# Mutational analysis of a minibinder against a chitin deacetylase

The target is a chitin deacetylase from Micrococcales.

Target sequence: MLLSSENVDAIQNCLGVAVIHPGEPATPEMVHKTSEVMYVSRGQGRLESGSESHEFSEGDALYIPAGKAHSLVNTGSTPLVSVYSFPLPYRPPTTVAEGSRA

Starting binder sequence: QFNDDDYEFELHSMKVLELKDADGNPVRIIVFLATLNGRKVVIFKVFTKDGVIAFMFDADDVDDVEPIQFPDGSVKFRLIR

Predicted starting complex, target first:
Amino acid sequence: MLLSSENVDAIQNCLGVAVIHPGEPATPEMVHKTSEVMYVSRGQGRLESGSESHEFSEGDALYIPAGKAHSLVNTGSTPLVSVYSFPLPYRPPTTVAEGSRA
Amino acid sequence: QFNDDDYEFELHSMKVLELKDADGNPVRIIVFLATLNGRKVVIFKVFTKDGVIAFMFDADDVDDVEPIQFPDGSVKFRLIR
Repeated sequence: MLLSSENVDAIQNCLGVAVIHPGEPATPEMVHKTSEVMYVSRGQGRLESGSESHEFSEGDALYIPAGKAHSLVNTGSTPLVSVYSFPLPYRPPTTVAEGSRA
Repeated sequence: QFNDDDYEFELHSMKVLELKDADGNPVRIIVFLATLNGRKVVIFKVFTKDGVIAFMFDADDVDDVEPIQFPDGSVKFRLIR
């Protein structure tokens, strides 16, 4: 069962879907002002966070702390489909950390 | 019909994690494996400085949920089948 601000007055969180196709490069490093939870509904991938690398697969859920830079990679041969949620009634703006090359 | 709320929620396991985000703010994660109205479900509740994240999915084939904490502060929740 999914909850969203579209369905419930005064809801305090949101839910969305992201897809990363096989063979795509890793996402840029992303930073969100709020914590995120994501559930891997299909496929498998890897969470890159600083010097750490953590594999995940279908059926896993991930908690990503607010302010923590991270990137995602599809490591499989099928689409990586994830369901994500933030503690806001909308998805917060994504800040891309890759611009730190200066 | 006896589908009252007390009987229709059966808790199978509960895991509580007390964590911090990257700025040091407290975060509490509670993960339930339960039967709700005849359906086995996993429920995630994440309490943060910005509000609550709530997730629920069907979990008919899930026996347990194992939290795996990483040094960077992220956590993977492995569904054990």

All structures, and all gains, losses and ties in binding, are computed estimates rather than measurements.

## Step 1: Ile29 to Phe, Phe44 to Ile, Val75 to Ala

Binder Ile29 and Val75 lie against target Tyr63, with which Val75 also shares a backbone hydrogen bond, while binder Phe44 rests on target Ala61. With these three strand mutations, predicted binding worsens, and the starting design remains the current lead. No reliable bound structure emerges. Resizing these side chains may spoil the fit around Tyr63 and Ala61, but their effects cannot be separated.

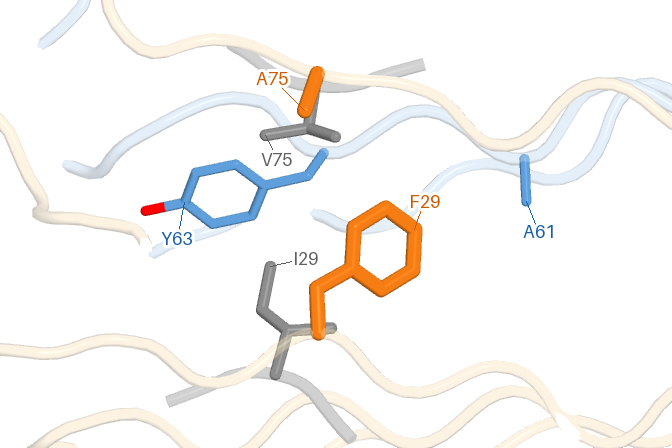
Val75 to Ala and Ile29 to Phe near target Ala61 and Tyr63, with old side chains gray, new ones orange and target residues blue. Dashes in these pictures mark polar contacts in a single prediction; some don't hold up in repeat predictions, and the text doesn't count them.

## Step 2: Ser74 to Ile

Ser74, in the binder's sixth strand, only grazes target Leu47, His54, Tyr63 and Pro65. The Ile variant shows a predicted affinity gain and becomes the current lead. Ile74 packs against target Leu47, His54, Ile64 and Lys68, probably filling a partly hydrophobic space that serine leaves open. Nearby, binder Asp72 trades hydrogen bonds with target Ser49 and Glu52 for bonds with His54 and Lys68, including a salt bridge to the lysine.

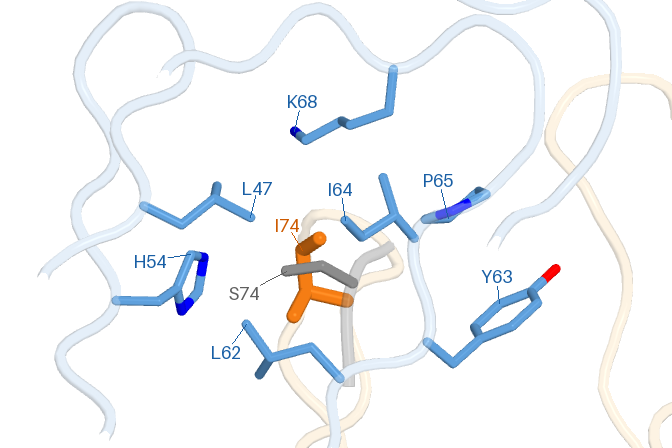
Ser74 to Ile, with target Leu47, His54, Ile64 and Lys68.

## Step 3: Ile29 to Asn, Val75 to Asn

Both original binder residues present nonpolar side chains to target Tyr63. Upon their mutation to Asn, the complex is predicted to form far less readily, so the current lead stands. The binder cannot be placed with confidence. Amides are costly to bury without hydrogen-bond partners and probably make a poor surface for the tyrosine ring.

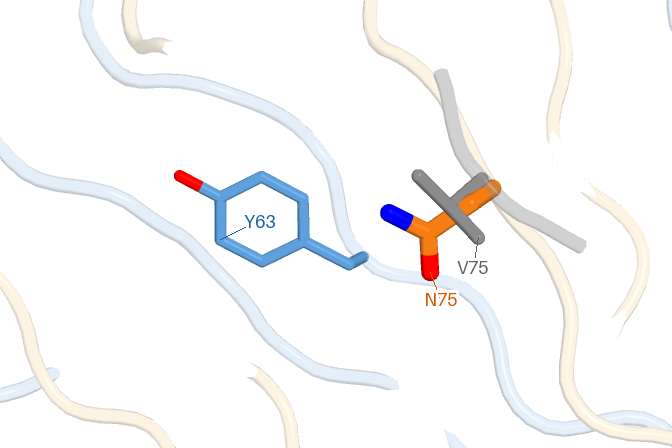
Val75 to Asn, beside target Tyr63.

## Step 4: Ala22 to Leu, Phe57 to Val, Phe77 to Met

The binder's loop residue Ala22 has no stable contact in the current lead. Its Phe57 touches target Tyr39, and its Phe77 meets target Ala61 through packing and a backbone hydrogen bond. Introducing these mutations greatly raises predicted affinity, and all three are carried forward.

Leu22 reaches target Pro65 and Lys68, Val57 retains Tyr39, and Met77 adds Leu62 and Tyr63 to its Ala61 contacts. Binder Leu79 also gains packing on target Tyr39 and a backbone bond with Gly59. Broader nonpolar contact and longer backbone pairing plausibly explain the gain, which cannot be assigned to one mutation.

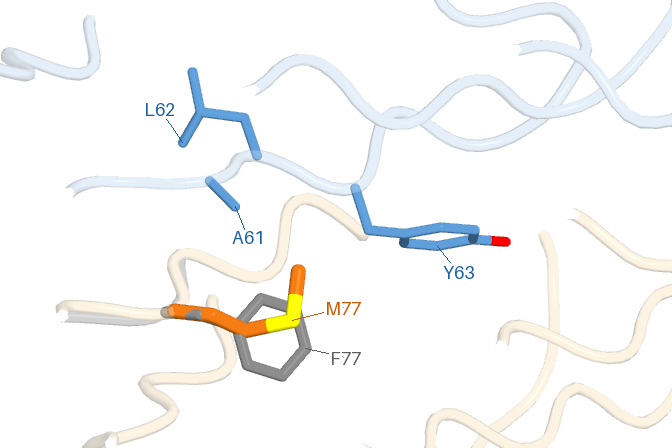
Phe77 to Met, with target Ala61, Leu62 and Tyr63.

## Step 5: Val27 to Met, Met77 to Ala

Binder Val27 contacts target Tyr63, and binder Met77 spans Ala61, Leu62 and Tyr63. As a result of the two mutations, much predicted affinity is lost, and the current lead is retained. Met27 still touches Tyr63, but Ala77 keeps only the backbone bond to Ala61. The missing side-chain packing at position 77 is the likelier cause.

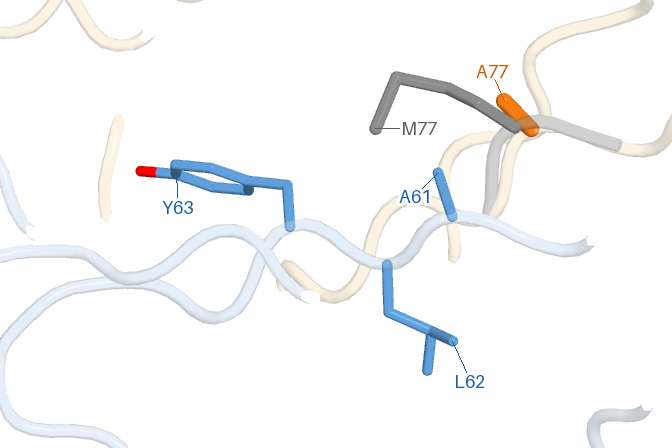
Met77 to Ala, with target Ala61, Leu62 and Tyr63.

## Step 6: Leu22 to Tyr, Arg78 to Lys

Binder Leu22 sits against target Pro65 and Lys68, while binder Arg78 forms a salt bridge with target Asp60. When this pair is tried, modelled binding drops, and neither mutation is kept. Tyr22 exchanges Pro65 for Gly67, Lys78 scarcely reaches Asp60, and binder Leu79 loses its Tyr39 and Gly59 contacts. Lysine preserves the charge but may lack the reach and geometry of arginine; the shifted loop contact could also contribute.

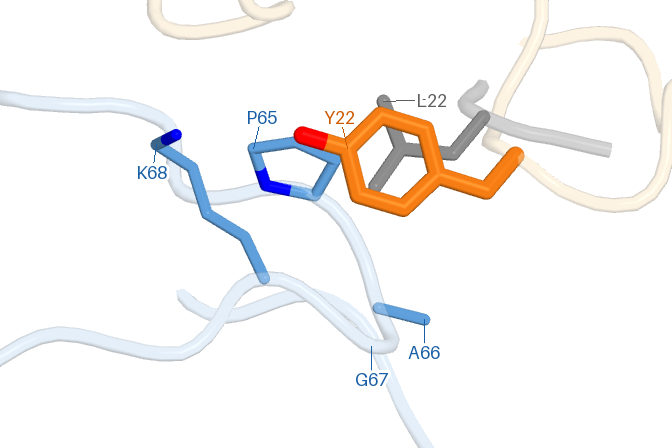
Leu22 to Tyr, with target Pro65, Ala66, Gly67 and Lys68.

## Step 7: Phe55 to Trp, Arg81 to Asn

Phe55, in the binder's fourth strand, contacts target Val37 and Tyr39, and the terminal Arg81 brushes target Glu58. For this double mutation, predicted binding worsens, leaving the current lead in place. Asn81 has no stable contact. Trp55 spreads over target Leu15, Val37, Val83, Tyr84 and Ser85, but binder Ile53, Lys76 and Met77 lose contact with Ser85, Leu62 and Tyr63, respectively. The bulky indole may disturb packing elsewhere.

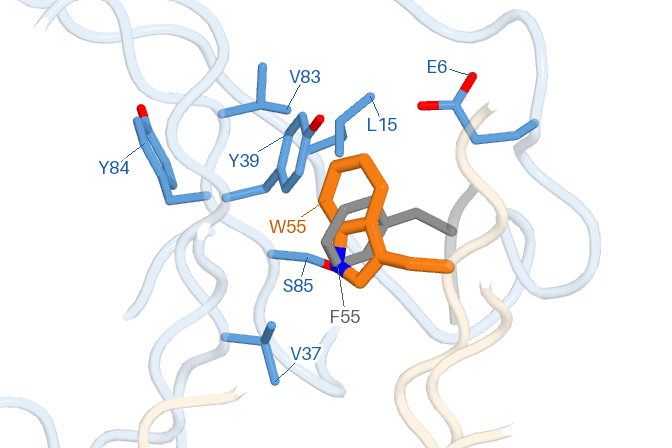
Phe55 to Trp, with target Leu15, Val37, Tyr39, Val83, Tyr84 and Ser85.

## Step 8: Asp50 to Leu, Ile53 to Ser

The binder's loop residue Asp50 touches target Thr34, and its Ile53 nestles among target Glu36, Val37, Ser85, Phe86 and Pro87. The variant shows a large predicted affinity loss and is set aside. Leu50 maintains the Thr34 contact, whereas Ser53 reaches only Val37. A small polar side chain probably leaves this pocket underfilled.

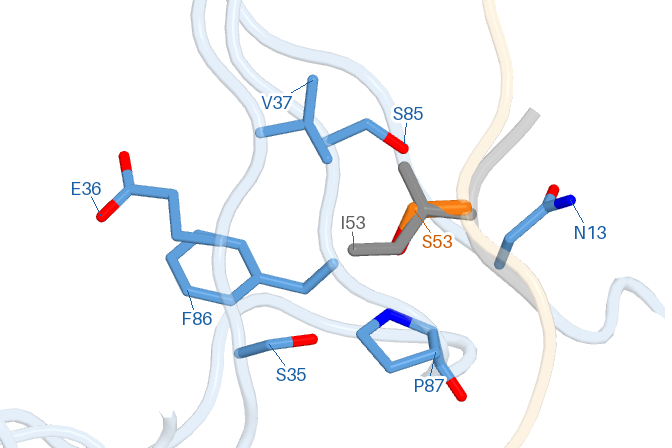
Ile53 to Ser, with target Glu36, Val37, Ser85, Phe86 and Pro87.

## Step 9: Val52 to Leu

Binder Val52 hydrogen-bonds to target Asn13 through its backbone. Upon mutation to Leu, the complex is predicted to form about as readily, and the current lead keeps Val. Leu52 makes the same bond, as expected of an interaction that does not use the side chain.

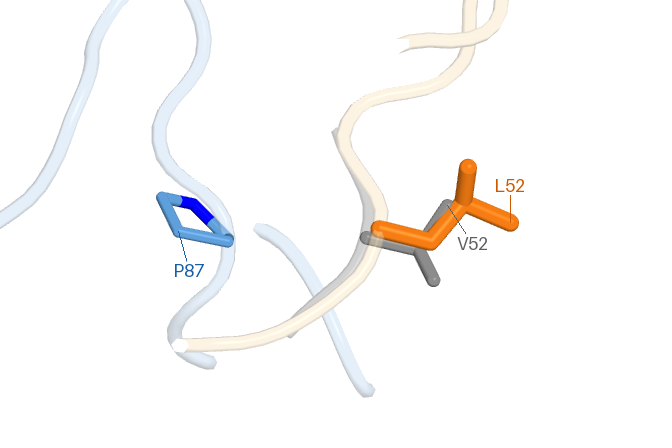
Val52 to Leu, shown with target Pro87.

## Step 10: Leu22 to Asp, Lys76 to Phe

Binder Leu22 covers target Pro65 and Lys68. Binder Lys76 hydrogen-bonds to the backbone of target Glu55 and lies along Asp60 and Leu62. Introducing the two mutations lowers predicted affinity, so the current lead is unchanged.

Phe76 packs against target His54, Glu55, Phe56 and Leu62 but cannot make the hydrogen bond. Asp22 hardly contacts Lys68 despite its opposite charge, and binder Asp72 loses its salt bridge to that lysine. Weaker contact around Lys68 may outweigh the new aromatic packing.

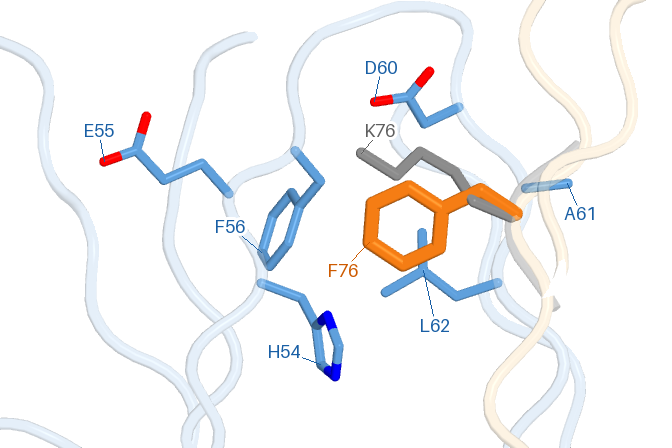
Lys76 to Phe, with target His54, Glu55, Phe56, Asp60 and Leu62.

## Step 11: Thr48 to Arg, Asp50 to Asn, Met77 to Thr

Binder Thr48 skims target Ser35 and Pro87, Asp50 meets target Thr34, and Met77 extends from target Ala61 to Tyr63. These mutations result in a large loss of predicted affinity and are discarded.

Arg48 and Asn50 hydrogen-bond to Ser35 and the Pro87 backbone, respectively, but Thr77 contacts only Ala61. Binder Val52 also loses its bond to Asn13, and Leu22 shifts off Pro65 and Lys68. As in step 5, shortening residue 77 may remove important packing, for which new polar contacts apparently do not compensate.

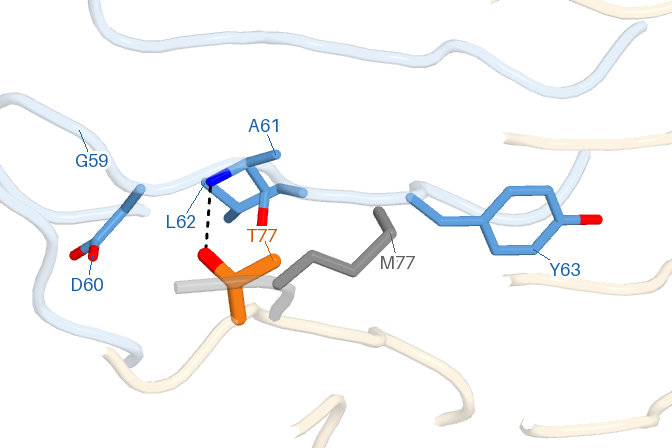
Met77 to Thr, with target Ala61, Leu62 and Tyr63.

## Step 12: Phe55 to Leu, Arg81 to Lys

Binder Phe55 rests on target Val37 and Tyr39, and binder Arg81 lightly touches target Glu58. When these mutations are tried, modelled binding rises, and the variant becomes the current lead. Leu55 only grazes target Leu15, Val37, Tyr39 and Val83, Lys81 has no lasting contact, and binder Arg78 now packs against Asp60. These contacts do not readily explain the gain, although a smaller residue 55 may relieve crowding.

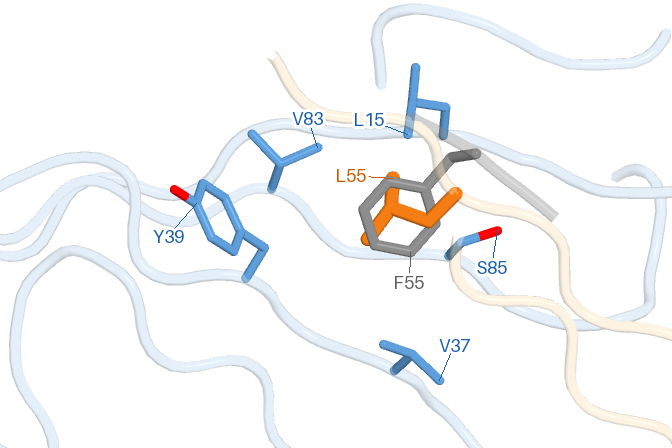
Phe55 to Leu, with target Leu15, Val37, Tyr39 and Val83.

## Step 13: Leu55 to Trp, Asp72 to Gln

Binder Leu55 makes only light contacts. The loop residue Asp72 hydrogen-bonds to target His54 and forms a salt bridge with Lys68, though it lies near the like-charged Glu52. With both mutated, predicted binding worsens sharply, and the current lead stands.

Gln72 hydrogen-bonds to Glu52 and Lys68 but gives up the salt bridge and the His54 bond. Trp55 again packs widely, while binder Leu22, Ile53 and Ile74 lose contact with target Pro65, Ser85 and Ile64, respectively. Both the lost charge and the added bulk may contribute.

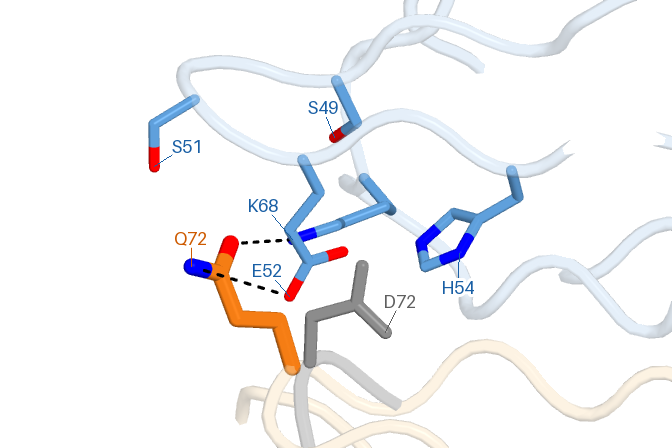
Asp72 to Gln, with target Glu52, His54 and Lys68.

## Step 14: Glu10 to Thr, Leu19 to Ile, Thr48 to Asp

In the binder, Glu10 has no stable target contact, Leu19 leans on target Tyr63, and Thr48 grazes target Ser35 and Pro87. The variant shows a predicted affinity loss and is not carried forward. Thr10 makes no lasting contact, Ile19 nearly leaves Tyr63, and Asp48 hydrogen-bonds to Ser35. Reduced tyrosine packing or the cost of desolvating aspartate could be responsible, but the contacts do not settle this.

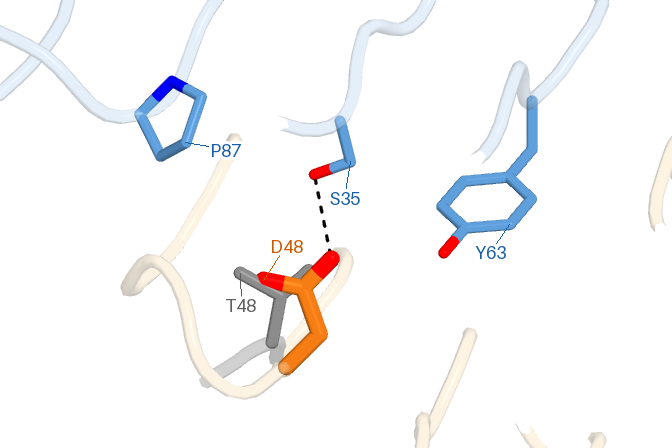
Thr48 to Asp, with target Ser35, Tyr63 and Pro87.

## Step 15: Leu19 to Ile, Ala54 to Asp, Lys81 to Arg

Binder Leu19 contacts target Tyr63, Ala54 brushes target Asn13 and Ser85, and Lys81 has no stable partner. Upon these mutations, the complex is predicted to form about as readily, so the current lead is retained. Ile19 keeps its Tyr63 packing here, while Asp54 and Arg81 remain peripheral. This suggests that Ile19 alone does not explain the loss in step 14.

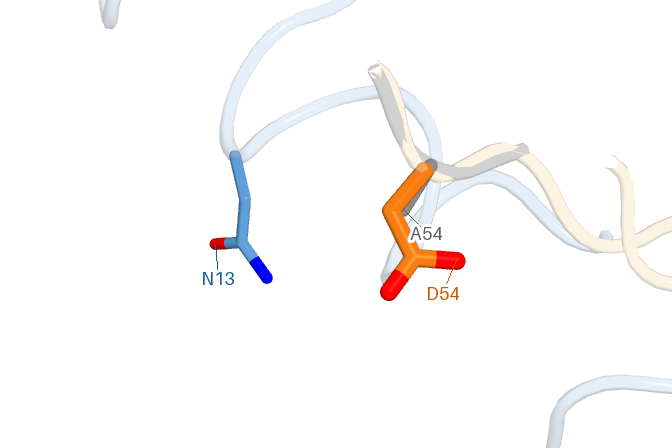
Ala54 to Asp, near target Asn13.

## Step 16: Ala54 to Asp, Phe70 to Tyr, Lys76 to Leu

Binder Ala54 is peripheral, Phe70 lies against target His54, and Lys76 engages target Glu55, Asp60 and Leu62. Introducing these mutations leaves predicted affinity about the same, and the current lead stays. Asp54 only skims target Asn13, Tyr70 preserves the His54 contact, and Leu76 retains only Asp60. The lysine's hydrogen bond therefore appears dispensable in this combination.

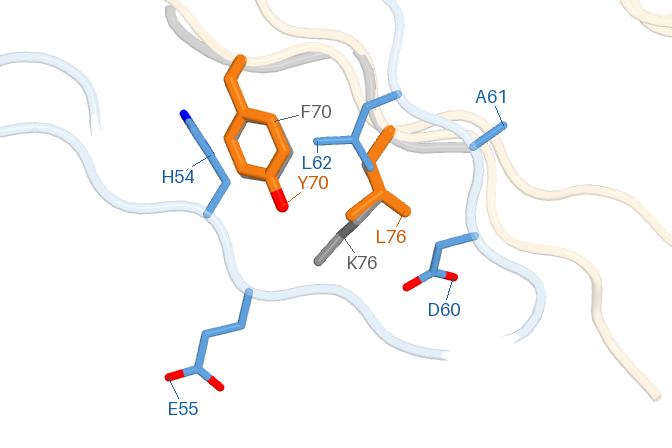
Lys76 to Leu and Phe70 to Tyr, with target His54, Glu55, Asp60 and Leu62.

## The best design

The step 12 variant is the best overall, with a confidently modelled interface and far better predicted binding than the starting design. It carries Ala22 to Leu, Phe55 to Leu, Phe57 to Val, Ser74 to Ile, Phe77 to Met and Arg81 to Lys.

Final binder sequence: QFNDDDYEFELHSMKVLELKDLDGNPVRIIVFLATLNGRKVVIFKVFTKDGVIALMVDADDVDDVEPIQFPDGIVKMRLIK

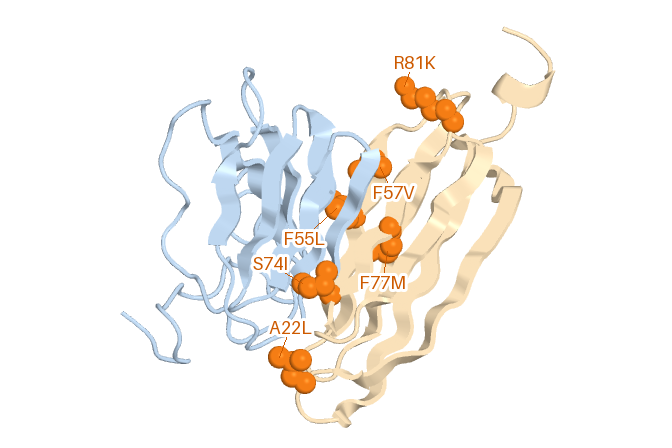
The final complex, with the target pale blue, the binder pale orange and side chains that differ from the start as orange spheres.

## What the predictions favor

The predictions favor a binder strand that pairs through its backbone at Val75, Met77 and Leu79 with target Tyr63, Ala61 and Gly59, supported by nonpolar packing. Binder positions 19, 27, 29 and 75 suit aliphatic residues around Tyr63, and position 77 suits a long, flexible hydrophobic side chain. Ile53 fills the pocket by target Val37 and Phe86, Ile74 covers target Leu47 and Ile64, and Leu22 rests on target Pro65. Among charged residues, binder Asp72 is favored opposite Lys68, and Arg78 opposite Asp60.

Only the gain from Ile74 is isolated by a single mutation; the other preferences are inferred from combinations. The predictions disfavor polar residues at binder positions 29 and 75, small ones at 53 and 77, and tryptophan at 55, where leucine suffices. Positions 52, 54, 70 and 81 appear more tolerant. Extra contacts or hydrogen bonds are not expected to help when they come at the cost of the main nonpolar packing.